The starting design is a helical minibinder of 69 residues, directed against a putative pre-16S rRNA nuclease from Gammaproteobacteria.

Target: MRPTLTVLGFDFGMSRIGVAVGQSITRTASPLAIVGARDGIPAWQDLDEFIKQWQPSHLIVGEPINMDGSDSQMARLARKFARRIEARWHIPSEMVDERLTSAEARSLSDEVRVDDVAAVLITETWLASHQAQNPT

Starting binder: MSEEERRAIFIREARRLGVSRELAERYWREVGGKIPPNVSELEIRNIAYVWVGAQAPNPEERFEFLRRQ

The predicted pose of the binder on its target:
Amino acid sequence: MRPTLTVLGFDFGMSRIGVAVGQSITRTASPLAIVGARDGIPAWQDLDEFIKQWQPSHLIVGEPINMDGSDSQMARLARKFARRIEARWHIPSEMVDERLTSAEARSLSDEVRVDDVAAVLITETWLASHQAQNPT
Amino acid sequence: MSEEERRAIFIREARRLGVSRELAERYWREVGGKIPPNVSELEIRNIAYVWVGAQAPNPEERFEFLRRQ
């Protein structure tokens, strides 16, 4: 296990993808960008630069399943995105159930929950779960 | 890398992000003890970036600052 983990988190969308960076030492995440996409295909150059700059050990992708737990078209597309980025950069990708956000996160208005903030919430959910399963 | 070198890297990154020296020193006191001695300069910069961002009152200010080139 690396002494620290830096991760990138993604809020996948067909026209926009939110990106955040998280860190295991701080147990928090910060928003990085909203990257353009066309039909779910990201501006790869922009994402490649984030990978180069941050050198993450994990890629975290939100899984927008329906609130009742049923699958959705967007969840299937998000899983496809996760497979693509894992294959492109050879960095493990993991899905995070977007229904698992904290109570404080759920209180945020839709106006505040733009794509990059959504990526922060996804990333922090993963960090909290990862620390509970793999304490240092 | 020595603790002073790690501190210098952390402070420099926090200052680049617009944090005053006094506040950057406080942030170092809060998080520096958690940073293992064998981390890379990149990892220290990543830690500083994320820590500073977590302290800002809203993410939009961080985004505008960080995207400015």

Every structure and every effect on binding described here comes from computation, not experiment.

The binder's third helix lies across the target's strands, where Asn46, Ile47, Tyr49 and Val50 meet a surface that includes target Thr6, Val21, Gln23 and Trp54. Its fourth helix reaches target Pro31, Asp116 and Val117. Each mutant is built on, and compared with, the best design so far, called the baseline.

## Mutant 1: Phe63Glu

Phe63, in the binder's fourth helix, rests against target Pro31 and Asp116. Predicted affinity after Phe63Glu stands above that of the starting design, and this mutant becomes the baseline. Glu63 keeps the Pro31 contact but brings a like charge near Asp116. The contacts do not explain the gain, though the site may prefer a polar side chain to an aromatic ring.

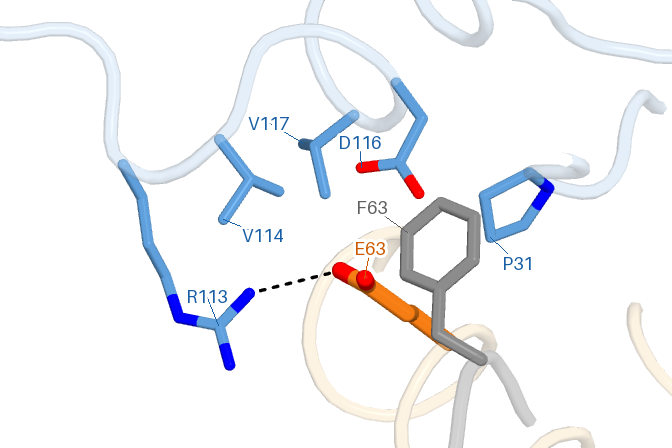
Phe63Glu near target Pro31 and Asp116, with the old side chain gray, the new one orange and target residues blue. Only one of the repeated predictions is pictured each time, with dashes for its possible hydrogen bonds; the text follows the consensus of the predictions, so the two can differ.

## Mutant 2: Val31Asp

Val31, in the binder's second helix, grazes target Ile25. With Val31Asp, computed affinity decreases sharply relative to the baseline. Asp31 finds no lasting partner, and binder Val39 loses target Thr4. A charge may be costly beside this hydrophobic spot.

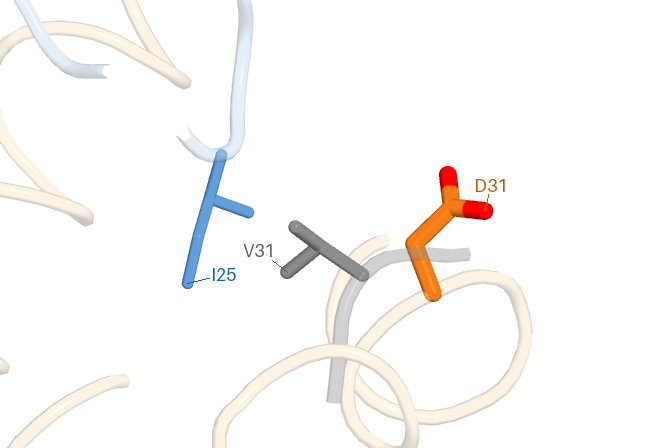
Val31Asp beside target Ile25.

## Mutant 3: Arg62Tyr

Binder Arg62, in the fourth helix, forms a salt bridge with target Glu124, hydrogen-bonds to the Ala29 backbone and touches Ser30 and Pro31. Arg62Tyr is predicted to bind more loosely than the baseline. Tyrosine retains only Pro31, so the lost polar interactions probably account for the drop.

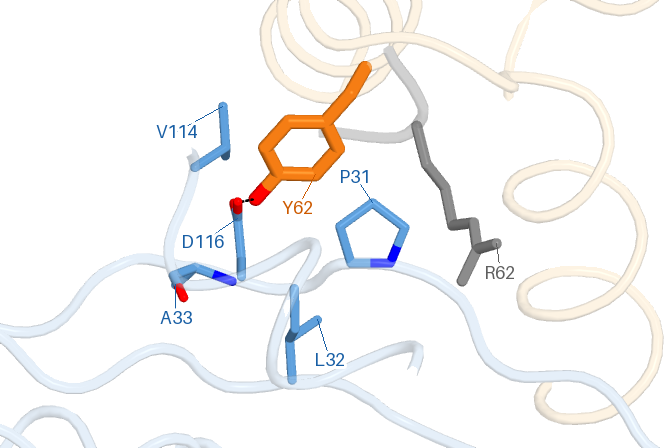
Arg62Tyr with target Pro31, Leu32 and Ala33.

## Mutant 4: Ala54Arg + Arg62Tyr

Binder Ala54, in the third helix, touches target Thr28, while binder Arg62 holds target Ala29 and Glu124. Versus the baseline, Ala54Arg + Arg62Tyr is expected to bind worse. Arg54 keeps Thr28, takes over the Glu124 salt bridge and hydrogen-bonds through its backbone to target Ser30. Supplying the charge from another position apparently cannot make up for losing Arg62.

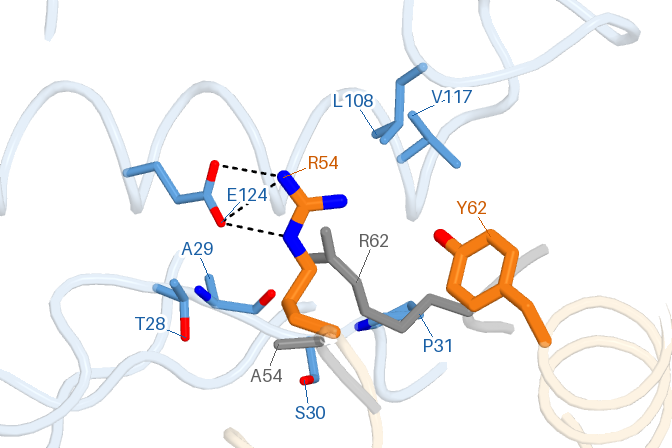
Ala54Arg + Arg62Tyr among target Thr28, Ser30, Pro31 and Glu124.

## Mutant 5: Glu63Arg

Binder Glu63 lies against target Pro31, close to the negative Asp116. Modelled affinity after Glu63Arg stands about level with the baseline, so glutamate stays. Arg63 forms a salt bridge with Asp116 but gives up Pro31. A new ion pair need not bring a net gain, since both charges must shed some water to meet.

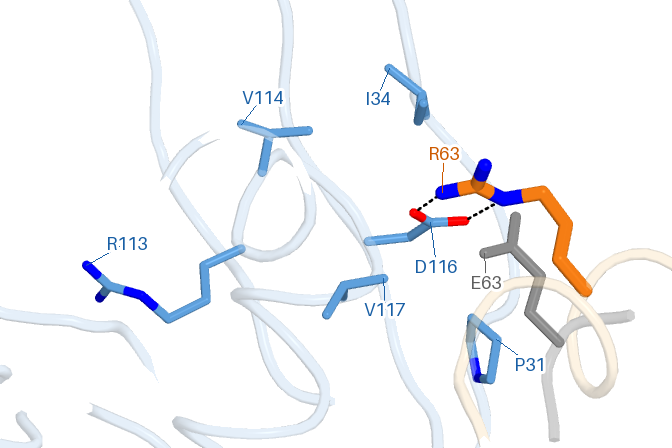
Glu63Arg near target Pro31 and Asp116.

## Mutant 6: Gly53Asp + Arg67Gly

Binder Gly53, in the third helix, just reaches target Ser30, and Arg67 in the fourth has no stable contact. With Gly53Asp + Arg67Gly, predicted affinity decreases relative to the baseline. Asp53 hydrogen-bonds to Ser30, but the binder shifts: its Tyr49 and Val50 leave target Val21, and Tyr49 also leaves target Leu32. Crowding at position 53 is plausible, although neither edit is tested alone.

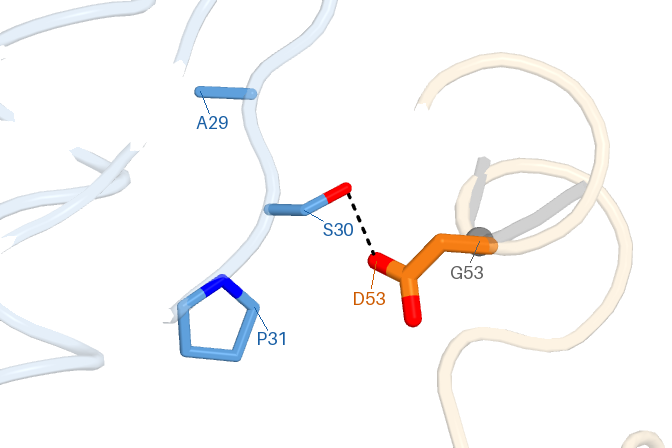
Gly53Asp beside target Ala29, Ser30 and Pro31.

## Mutant 7: Tyr49Trp

Tyr49, in the binder's third helix, covers target Val21, Leu32 and Trp54. Tyr49Trp gives a binder modelled as looser than the baseline. Tryptophan keeps these neighbours and adds target Ser30, so the contacts leave the loss unexplained. The larger ring may fit less comfortably.

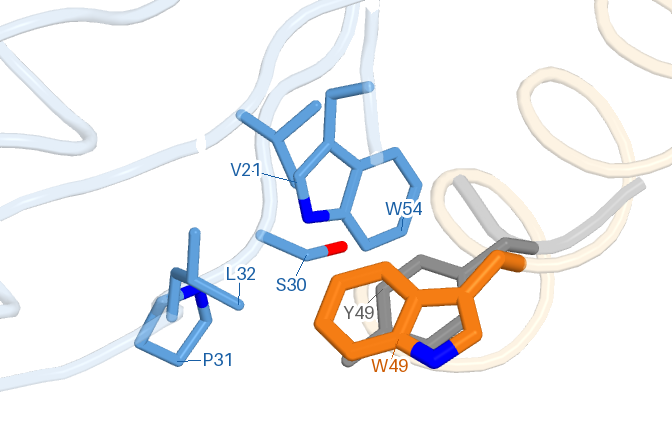
Tyr49Trp with target Val21, Ser30, Leu32 and Trp54.

## Mutant 8: Glu60Asp

Binder Glu60, in the fourth helix, leans on target Val117. Versus the baseline, Glu60Asp is predicted to bind worse. The shorter acid trades that contact for a salt bridge with target Arg113, suggesting that glutamate's reach is worth more here than the ion pair.

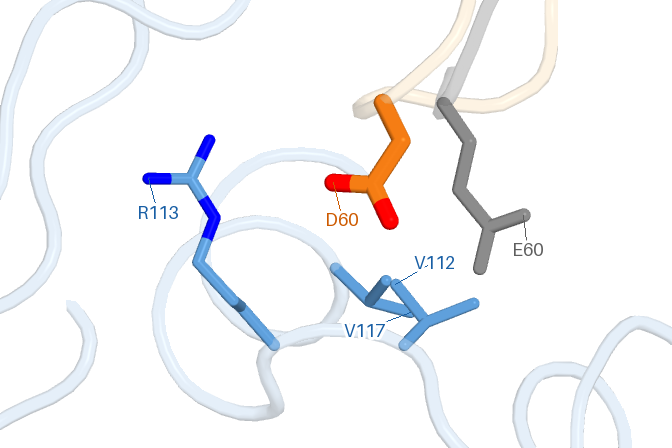
Glu60Asp near target Arg113 and Val117.

## Mutant 9: Pro59Trp + Glu63Arg

In the binder's fourth helix, Pro59 touches target Val117 and Val120, and Glu63 touches target Pro31. Computed affinity after Pro59Trp + Glu63Arg stands above the baseline, and both edits are carried forward.

Trp59 spreads across target Leu108, Val112, Val117, Val120 and Leu121. Arg63 pairs with target Asp116 and lies along Pro31, Val114 and Val117. Because Glu63Arg alone is neutral, the gain probably comes from tryptophan covering this hydrophobic patch, perhaps in cooperation with the arginine.

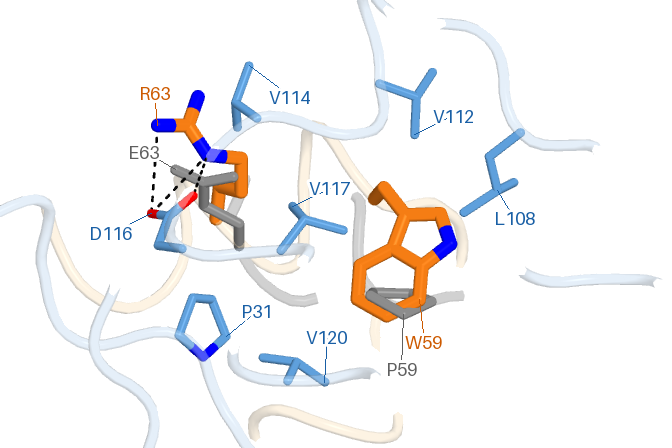
Pro59Trp + Glu63Arg with target Leu108, Val112, Asp116, Val117 and Val120.

## Mutant 10: Ile47His

Binder Ile47, in the third helix, sits against target Gln23 and Ile25. With Ile47His, expected affinity falls far below the baseline. Histidine meets the same residues, but the binder's preceding loop loses target Met1 and Thr4. A flat, polar ring seems a poor substitute for a branched hydrocarbon here.

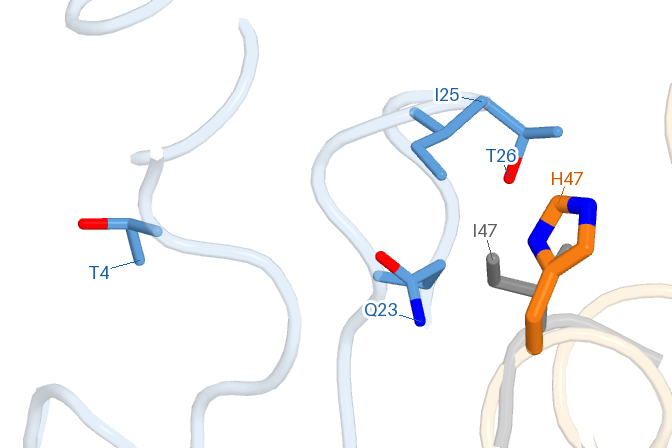
Ile47His beside target Gln23 and Ile25.

## Mutant 11: Lys34Ser

Lys34, in the binder's second helix, only brushes target Ile25. Lys34Ser is predicted to be on par with the baseline and is not kept. Serine makes the same marginal contact, suggesting that lysine's long side chain adds little in this setting.

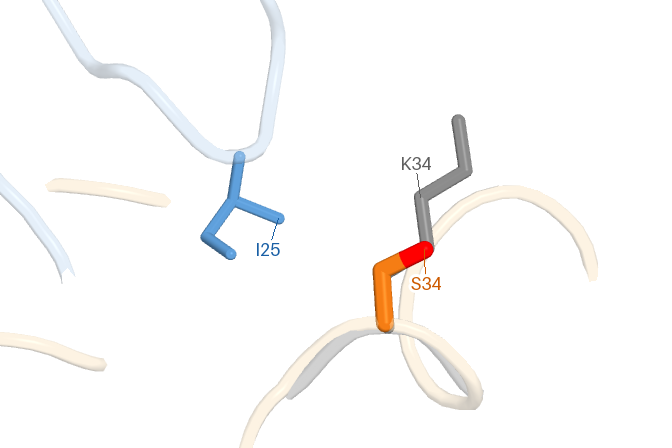
Lys34Ser near target Ile25.

## Mutant 12: Val50Tyr

Binder Val50, in the third helix, nestles among target Val21, Gln23, Thr28 and Ala29. Versus the baseline, Val50Tyr is computed to bind far worse. Tyrosine makes hydrogen bonds to Thr28, but the binder moves and its Asn46 loses a hydrogen bond to target Thr6. The ring is probably too large for the space valine fills.

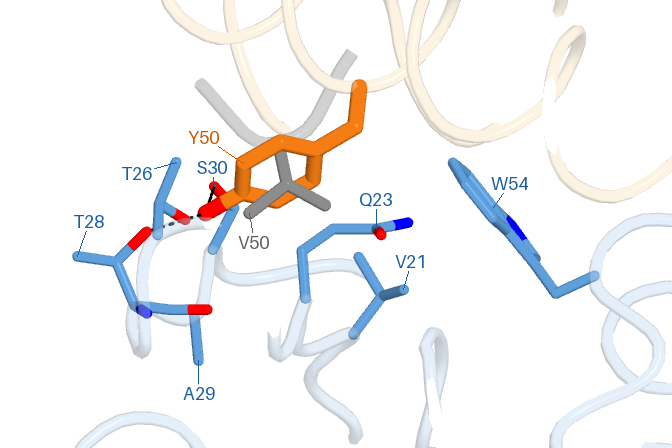
Val50Tyr among target Val21, Gln23, Thr28 and Ser30.

## Mutant 13: Val50His + Arg63Tyr

Binder Val50 occupies that same niche, and binder Arg63 pairs with target Asp116. Predicted affinity after Val50His + Arg63Tyr stands far below the baseline. The binder cannot be placed reliably, so its new contacts are unknown. Crowding at position 50 and removal of the charge at 63 could both contribute.

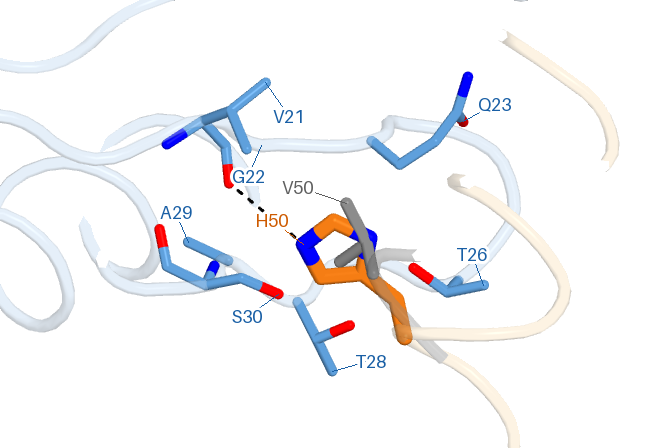
Val50His with target Val21, Gln23, Thr28 and Ala29.

## Mutant 14: Leu42Ile

Leu42, early in the binder's third helix, rests on target Gln55. With Leu42Ile, modelled affinity roughly matches the baseline, and leucine stays. Isoleucine skims target Gln53, Trp54 and Gln55, so close packing at this edge appears to matter little.

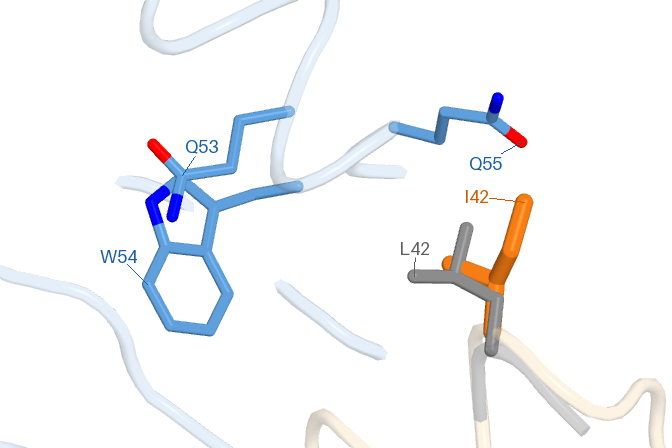
Leu42Ile beside target Gln53, Trp54 and Gln55.

## Mutant 15: Pro36Asp

Pro36, in the loop before the binder's third helix, touches target Met1. Pro36Asp is predicted to bind more tightly than the baseline and replaces it. The Asp36 backbone hydrogen-bonds to target Thr4, and binder Val31 and Ile35 settle onto target Ile25, although some packing is lost elsewhere. Replacing proline frees a backbone NH and relaxes the chain, which may matter more than the added charge.

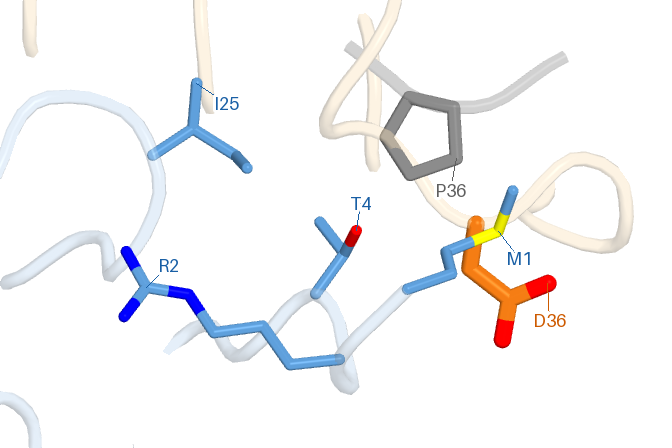
Pro36Asp with target Met1, Arg2, Thr4 and Ile25.

## Mutant 16: Arg62Tyr

In the new baseline, binder Arg62 still engages target Ala29, Pro31 and Glu124. Versus this baseline, Arg62Tyr is expected to bind far worse. Tyr62 has no persistent contact, and the newly gained contacts with target Thr4 and Ile25 disappear. Arginine may therefore help position the whole binder.

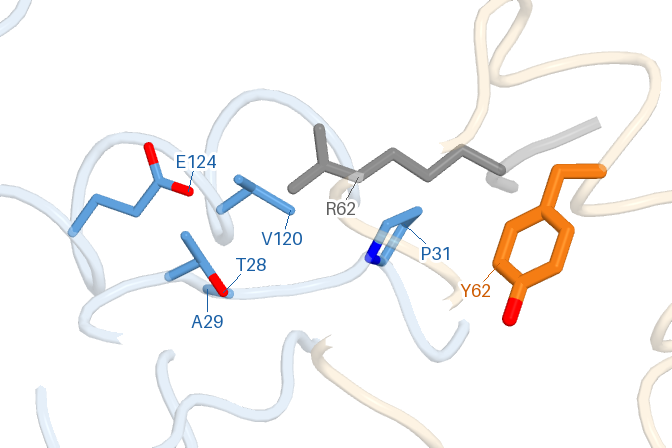
Arg62Tyr near target Ala29, Pro31 and Glu124.

## Mutant 17: Lys34Asp

Binder Lys34 now lies near another positive charge, target Arg27. Computed affinity after Lys34Asp stands far below the baseline. Asp34 forms no salt bridge with Arg27 and instead touches target Ile25, which binder Val31 loses. Since serine is tolerated on the earlier baseline, the likelier cause is an acid beside a hydrophobic residue, rather than the absence of lysine.

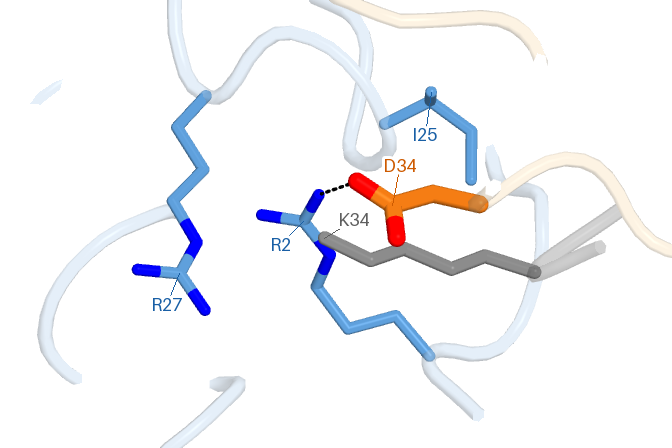
Lys34Asp beside target Ile25 and Arg27.

## Mutant 18: Pro57Ser

Pro57, in the loop between the binder's third and fourth helices, makes no lasting target contact. With Pro57Ser, predicted affinity decreases steeply relative to the baseline. Serine makes none either, yet binder Asp36 loses its hydrogen bond to target Thr4. Local contacts offer no explanation, but proline's rigidity may keep the helices aligned.

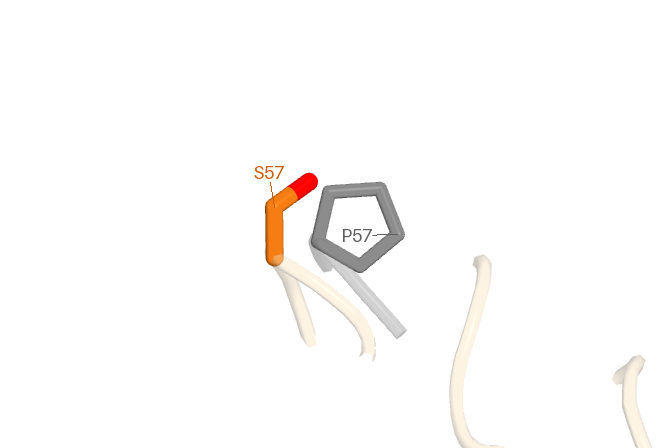
Pro57Ser, with no target residue close enough to draw.

## The resulting design

The best design is mutant 15, which differs from the start by Pro36Asp + Pro59Trp + Phe63Arg. Its interface is confidently modelled, and it is predicted to bind far better than the starting design.

Final binder: MSEEERRAIFIREARRLGVSRELAERYWREVGGKIDPNVSELEIRNIAYVWVGAQAPNWEERREFLRRQ

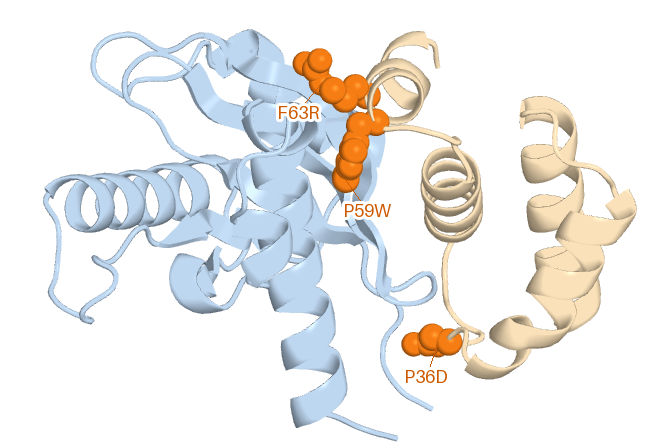
The final complex, with the target pale blue, the binder pale orange and the side chains that differ from the start as orange spheres.

## What this target wants

Along the target's strands, the predictions favor a closely fitted third helix: compact Val50, aliphatic Ile47, tyrosine over tryptophan at 49, and Asn46 hydrogen-bonding to target Thr6. On the binder's fourth helix, they favor a large hydrophobic ring at 59 over target Val117 and Val120, glutamate over aspartate at 60, and Arg62 reaching target Glu124 and the Ala29 backbone. Binder position 63 suits a long charged side chain, with arginine pairing with target Asp116.

In the binder's loops, the predictions favor Asp36, whose backbone can bond to target Thr4, and proline at 57. They argue against rings at binder positions 47 and 50, acids at 31 and 34 beside target Ile25, and giving up Arg62, even when another residue supplies its salt bridge.